# Reading a nanobody interface on a DUF1987 domain-containing protein

The surface covered by this nanobody (VHH) has two main parts: a strand near the N-terminus of the target, a DUF1987 domain-containing protein, and a neighbouring helix that mixes acidic and hydrophobic side chains. Nothing here was measured; all structures and binding effects are computational predictions.

Target sequence: MDTLIIEGSSKTPKVVFDADKGDLLLEGRSIPENSLEFYIPLMEWLDDYSQEVNTDTIVHMKLEYFNTSSSKCILDFFRKLETISKRGNKISVKWYYEEDDEDMLEAGEDYEAIVGLPFVMVEQEEV

Starting nanobody: QVQLQESGGGLVQAGGSLRLSCTTSGRTFSRSVDSWFRQAPGEEREFVGAISWSGRYKDYADSVKGRFTISRDNAKNTFYLQMNSLKTEDTAVYYCAALVYERGQTYKLERYWGQGTQVTVSS

Co-folded model of the target and the binder:
Amino acid sequence: MDTLIIEGSSKTPKVVFDADKGDLLLEGRSIPENSLEFYIPLMEWLDDYSQEVNTDTIVHMKLEYFNTSSSKCILDFFRKLETISKRGNKISVKWYYEEDDEDMLEAGEDYEAIVGLPFVMVEQEEV
Amino acid sequence: QVQLQESGGGLVQAGGSLRLSCTTSGRTFSRSVDSWFRQAPGEEREFVGAISWSGRYKDYADSVKGRFTISRDNAKNTFYLQMNSLKTEDTAVYYCAALVYERGQTYKLERYWGQGTQVTVSS
């Protein structure tokens, strides 16, 4: 299955989804002008992935910041992963946050509380 | 490289229906999120609706929900806007747009625009 690789920008995260390795990465800032248009390709990729996945999946959420409309799209993204996980595939989330970024840690904990996937909160040094 | 052309605009009575088409060319091996925007005189361009490449995901502005429907036919490289129960407030130039992406390669998200087609709804 083909990879999905989107260059990051000042308003949109870098995306690297690798089905062969089972590594899904979002990294950077998510403040797109239209969040749904940005996240739709990711959702469609997951639909295709759900039909072919036979490996464990790790989702790397390395977001510096995201706006409210992205927050909803991210929840929908996690909900789809949860549905995929119910097929017996192991899916986990690594939620990265910078040292001293209590708001980002809290956001990860909020998702963990409502999404039926295992989360690991990963502290990083500030850049 | 990617080019979009609208068709189907025109004059229609309030309460009527109109179907817009957008044909794309210059797209090989790529996918797009396809959308419609509109701009009335003296106003900013506003989002109308969007559809995923597979057609599975759709979104609409609140002002058109329940009245407008987006669809696509990938074999014809065309997507559509079916406009029902038209109101005079729907009068605008309608633009199709494509947010193009490709799997298997690194890409920058790029939006391409059509030329626009006039829709006029008379009372």

Residues are numbered sequentially along each chain, not by an antibody scheme. Every change was made in the binder, whose binding loops are called CDR1, CDR2 and CDR3.

## 1. R103W

R103, in CDR3, lay against target W45 and formed a salt bridge with D48. Checked in silico, R103W looked like an upgrade, and it became the working design. The tryptophan hydrogen-bonded to D48 and spread across target D2, L4, P41, E44 and W45. In this background, the broad ring's packing probably outweighed the lost charge pair.

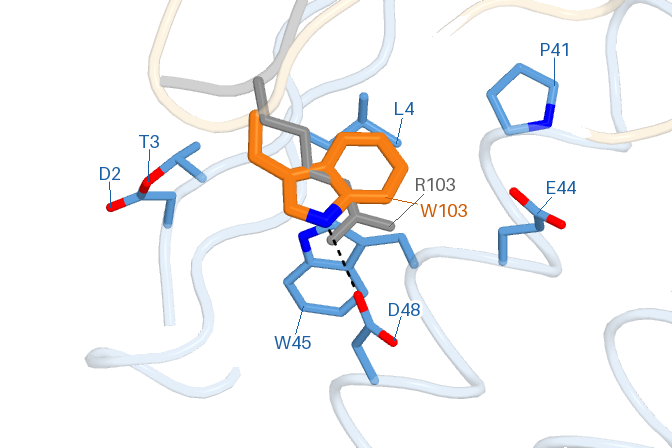
R103W, with the old side chain gray, the new one orange, and target residues including L4, W45 and D48 blue. Dashes in these pictures mark polar contacts in a single prediction; the discussion ignores those that don't recur across predictions.

## 2. V33R

V33, in CDR1, rested on target E37, I40 and P41. With V33R, the binder was predicted to bind far more weakly than the working design, so valine stayed. Arginine missed P41, and binder S35 and D59 lost their contacts with target E37 and L36. The long side chain was probably too bulky to lie so close to the helix.

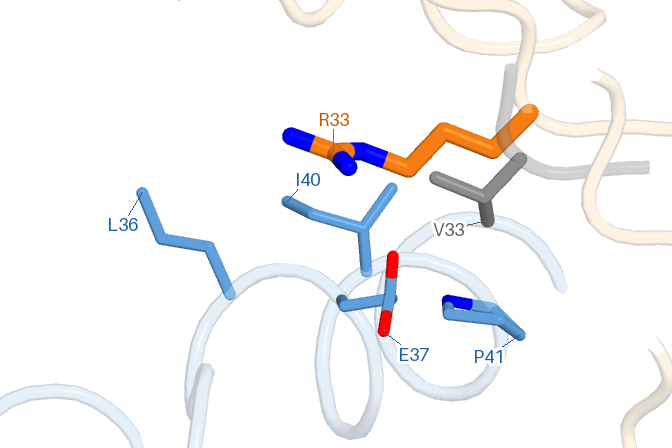
V33R beside target L36, E37, I40 and P41.

## 3. L99G

L99, in CDR3, leaned on target E37. The prediction for L99G was strongly affinity-reducing, and it was dropped. Glycine hardly reached E37, and losses elsewhere included the contact between binder L109 and target F38. Removing the side chain may have left a gap and loosened the loop.

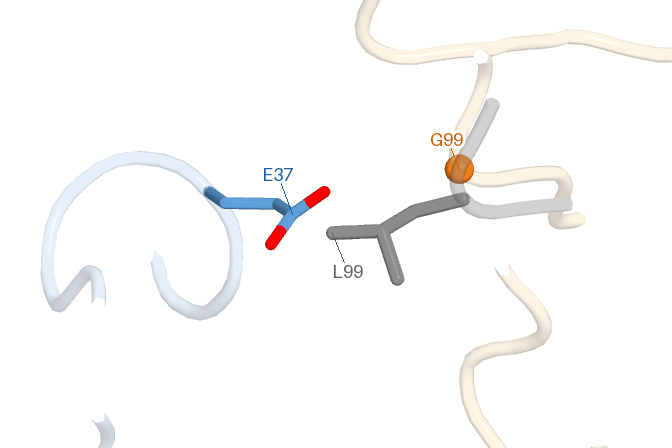
L99G beside target E37.

## 4. D59Y

D59, in CDR2, touched target L36. In modelled binding, D59Y made the binder superior to the working design, and it was carried forward. Tyrosine covered both L36 and I40, although binder Y57 gave up its own contact with I40. An aromatic ring likely suited this hydrophobic patch better than a carboxylate.

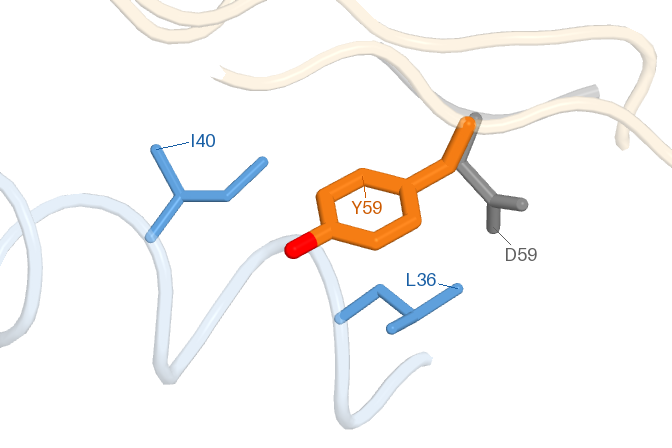
D59Y with target L36 and I40.

## 5. A50K

A50, in CDR2, only grazed target E37. In silico, A50K looked like a large downgrade and was discarded. Lysine lay against target I40 without forming a salt bridge to E37, and binder S35 lost its hydrogen bond. Crowding an unpaired charge into the interface was a plausible cost.

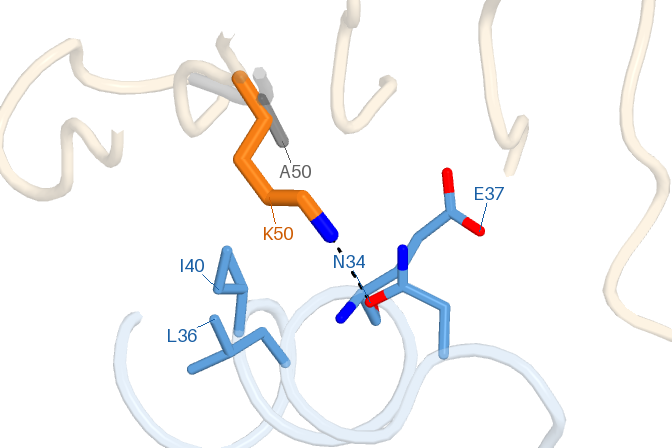
A50K near target N34, L36, E37 and I40.

## 6. Y107N

Y107, in CDR3, contacted target L4 and I6 while its backbone paired with those of I5 and E7. The Y107N binder was predicted to bind more strongly than the working design and replaced it. Asparagine preserved the pairing and the I6 contact, and added a hydrogen bond to the backbone of I5. A short amide may have matched the strand's polar edge better than a large ring. Binder W103 meanwhile lost touch with target D2.

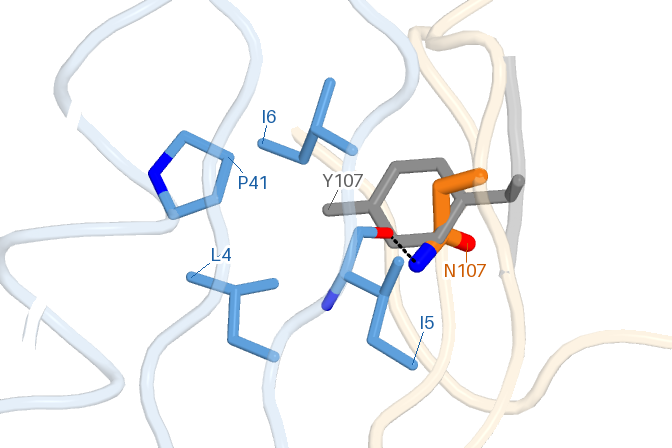
Y107N alongside target L4, I5, I6 and P41.

## 7. W103R

W103 now touched target L4, E44 and W45 and hydrogen-bonded to D48. The reversion W103R was computed to be roughly affinity-neutral, so tryptophan remained. Arginine kept the W45 contact and restored the D48 salt bridge. Tryptophan's earlier advantage may have faded because it no longer reached target D2 and P41, a reminder that a residue's value can depend on its surroundings.

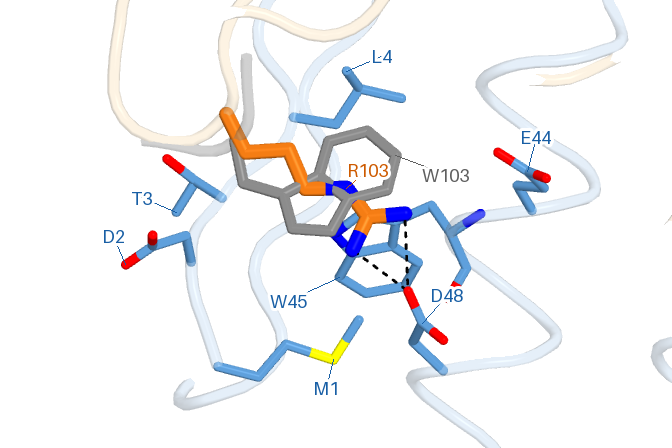
W103R near target L4, E44, W45 and D48.

## 8. Y101V

Y101, in CDR3, sat against target P41. Y101V was expected to leave the binder inferior to the working design and was not kept. Valine touched target I6 instead, and binder W103 lost contact with E44. The shorter side chain probably could not replace the ring against the helix.

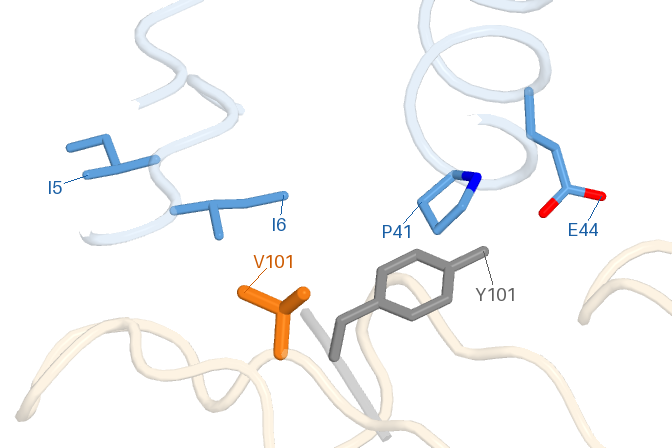
Y101V among target I5, I6, P41 and E44.

## 9. T106V

T106, in CDR3, lay on target I5 and E7. Checked computationally, T106V looked like a wash, and threonine stayed. Valine has a similar shape and made the same contacts, suggesting that the hydroxyl contributed little.

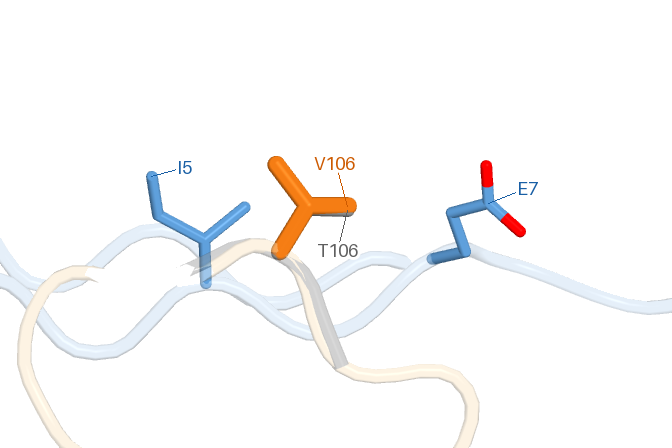
T106V beside target I5 and E7.

## 10. S35E

S35, in CDR1, hydrogen-bonded to target E37. The S35E binder was predicted to bind about as strongly as the working design, which was retained. Glutamate replaced the bond with a negative charge close to E37, and binder V33 lost its E37 contact. These contacts did not explain the tolerance, but the result suggested that losing the S35 bond was not enough to account for the earlier large drops.

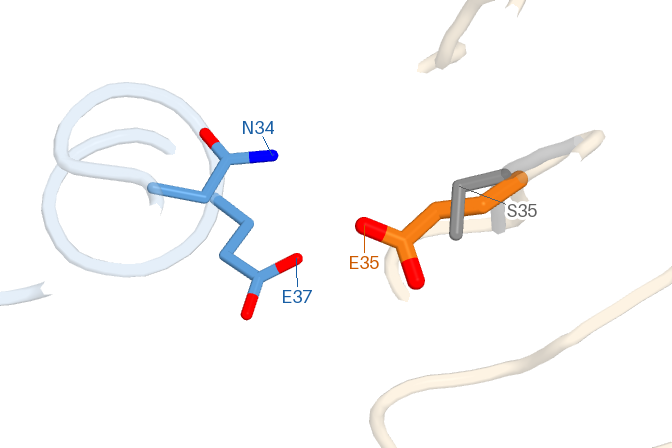
S35E near target N34 and E37.

## 11. Y101N

Y101N replaced the CDR3 ring on target P41 with a small amide. It was predicted to be strongly affinity-reducing and was rejected. Asparagine bonded to the backbone of target I5, while binder W103 lost its hold on E44, W45 and D48. As with valine, the loss of the ring seemed to unsettle the nearby tryptophan.

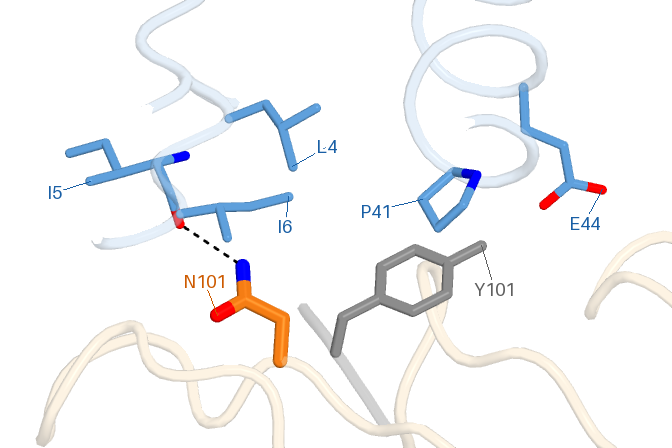
Y101N among target L4, I5, I6, P41 and E44.

## 12. Y101R

Y101R put a long, positive side chain in place of the same tyrosine on target P41. In predicted binding, this design was far inferior to the working design, and tyrosine stayed. The arginine could not be placed reliably, so its contacts offered no explanation.

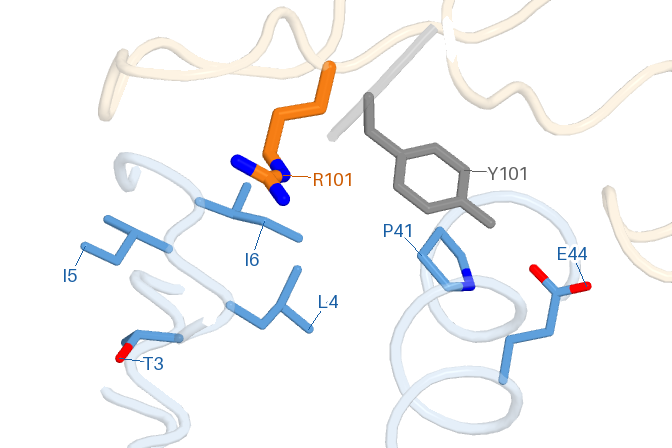
Y101R with nearby target residues including I5, I6, P41 and E44.

## 13. Y59F

Y59, in CDR2, covered target L36 and I40. In silico, Y59F looked like an even trade and was not adopted. Phenylalanine covered the same patch, so the ring, rather than its hydroxyl, probably supplied the gain over aspartate.

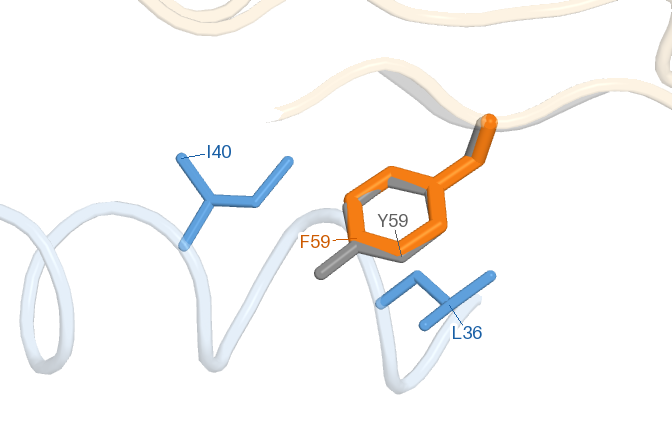
Y59F with target L36 and I40.

## 14. W53S

W53, in CDR2, only brushed target E44. With W53S, computed binding was about as strong as in the working design, which stood. Serine was equally marginal to the interface, suggesting that the large ring did little there.

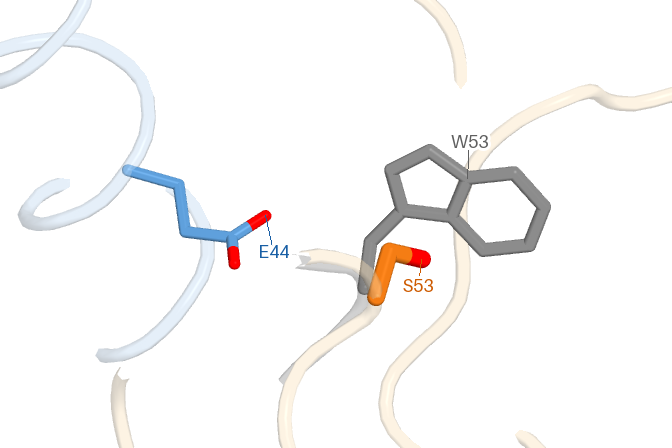
W53S near target E44.

## 15. T106E

T106E placed an acid where the CDR3 threonine met target I5 and E7. The prediction was essentially affinity-neutral, and the change was left out. Glutamate kept both contacts despite sharing the charge of E7. Exposure to water may have softened the repulsion.

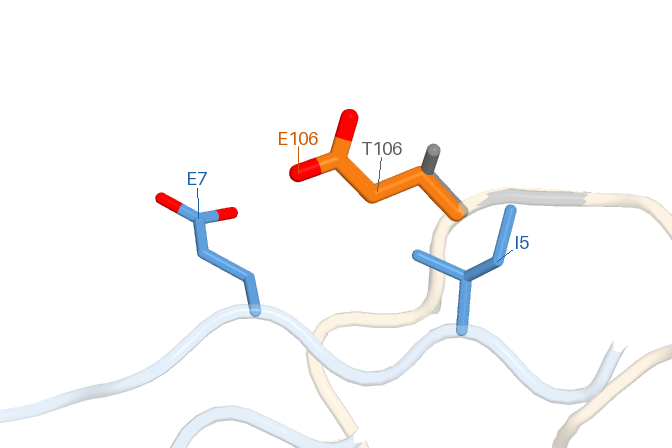
T106E beside target I5 and E7.

## 16. Q105P

Q105, in CDR3, made only glancing contact with target I5. Q105P was expected to make the binder far inferior to the working design and was set aside. Proline found no stable contact, binder G104 lost its backbone bond to target T3, and binder W103 let go of E44 and D48. Proline's restricted backbone probably distorted the loop around it.

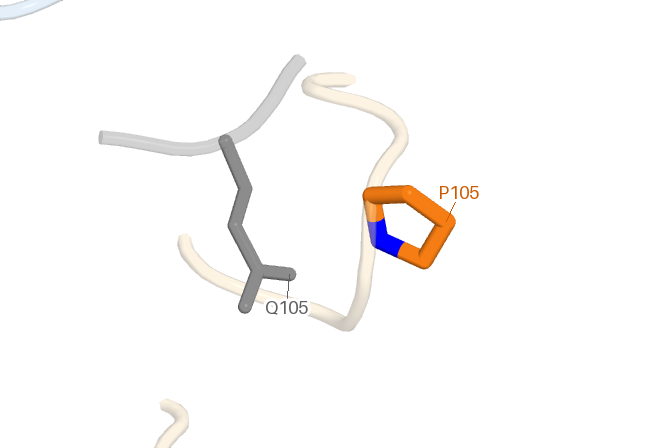
Q105P, with the old binder laid onto the new pose and no target residue close enough to draw.

## 17. T106P

T106P introduced proline at the next CDR3 position, where threonine touched target I5 and E7. Checked in silico, it looked like a wash, so threonine remained. Proline scarcely reached either residue. As with valine and glutamate, the identity of this side chain seemed to matter little.

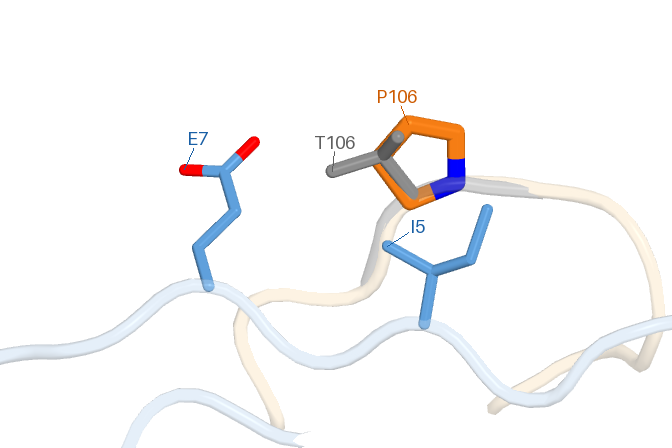
T106P beside target I5 and E7.

## 18. R31F

R31, in CDR1, had formed a salt bridge with target D48 at the start but now only skimmed it. The R31F binder was predicted to bind far more weakly than the working design, and arginine stayed. Phenylalanine settled on target L4, binder Y101 moved from P41 to the target strand, and binder W103 lost E44 and W45. The new ring may have displaced CDR3 from the helix.

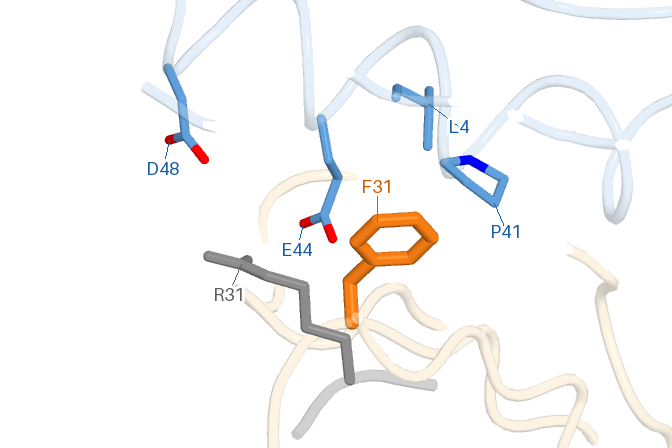
R31F near target L4, P41, E44 and D48.

## The final design

The best design was R103W+D59Y+Y107N, reached in design 6. It was predicted to bind far better than the starting nanobody, and its interface was modelled with confidence.

Final sequence: QVQLQESGGGLVQAGGSLRLSCTTSGRTFSRSVDSWFRQAPGEEREFVGAISWSGRYKYYADSVKGRFTISRDNAKNTFYLQMNSLKTEDTAVYYCAALVYEWGQTNKLERYWGQGTQVTVSS

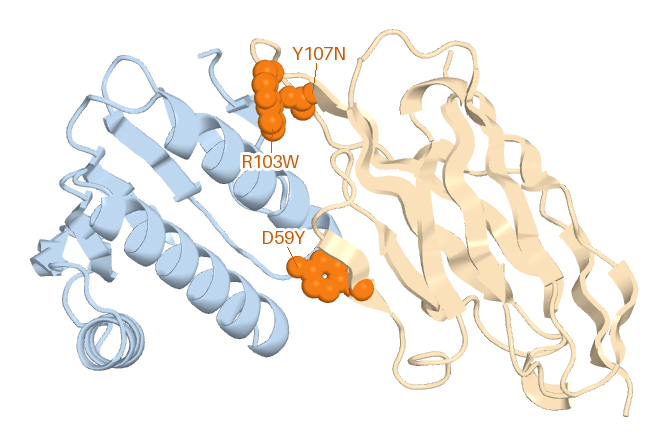
The final complex, with the target pale blue, the binder pale orange, and the side chains changed by R103W+D59Y+Y107N as orange spheres.

## What this target wants from a binder

Against the target helix, the predictions favored an aromatic ring at binder position 59 over L36 and I40, tyrosine at 101 on P41, and retention of binder V33, A50 and L99. Position 103 accepted tryptophan or arginine against target W45 and D48 in the final background. Polar contacts, not tested by any change, surrounded this core: binder S52 and S54 with target E44, R56 with D47, Y57 with D47 and K80, and R111 with E37.

Along the target strand, the predictions favored backbone pairing through binder positions 104 and 107, with asparagine at 107 adding a side-chain bond. Binder positions 35, 53 and 106 tolerated the replacements tried, without gain.

The predictions argued against long, positive side chains at binder positions 33 and 50, glycine at 99, loss of the ring at 101, proline at 105 and phenylalanine at 31. Most of these also disturbed neighbouring contacts, so even a residue that hardly met the target was not necessarily free to change.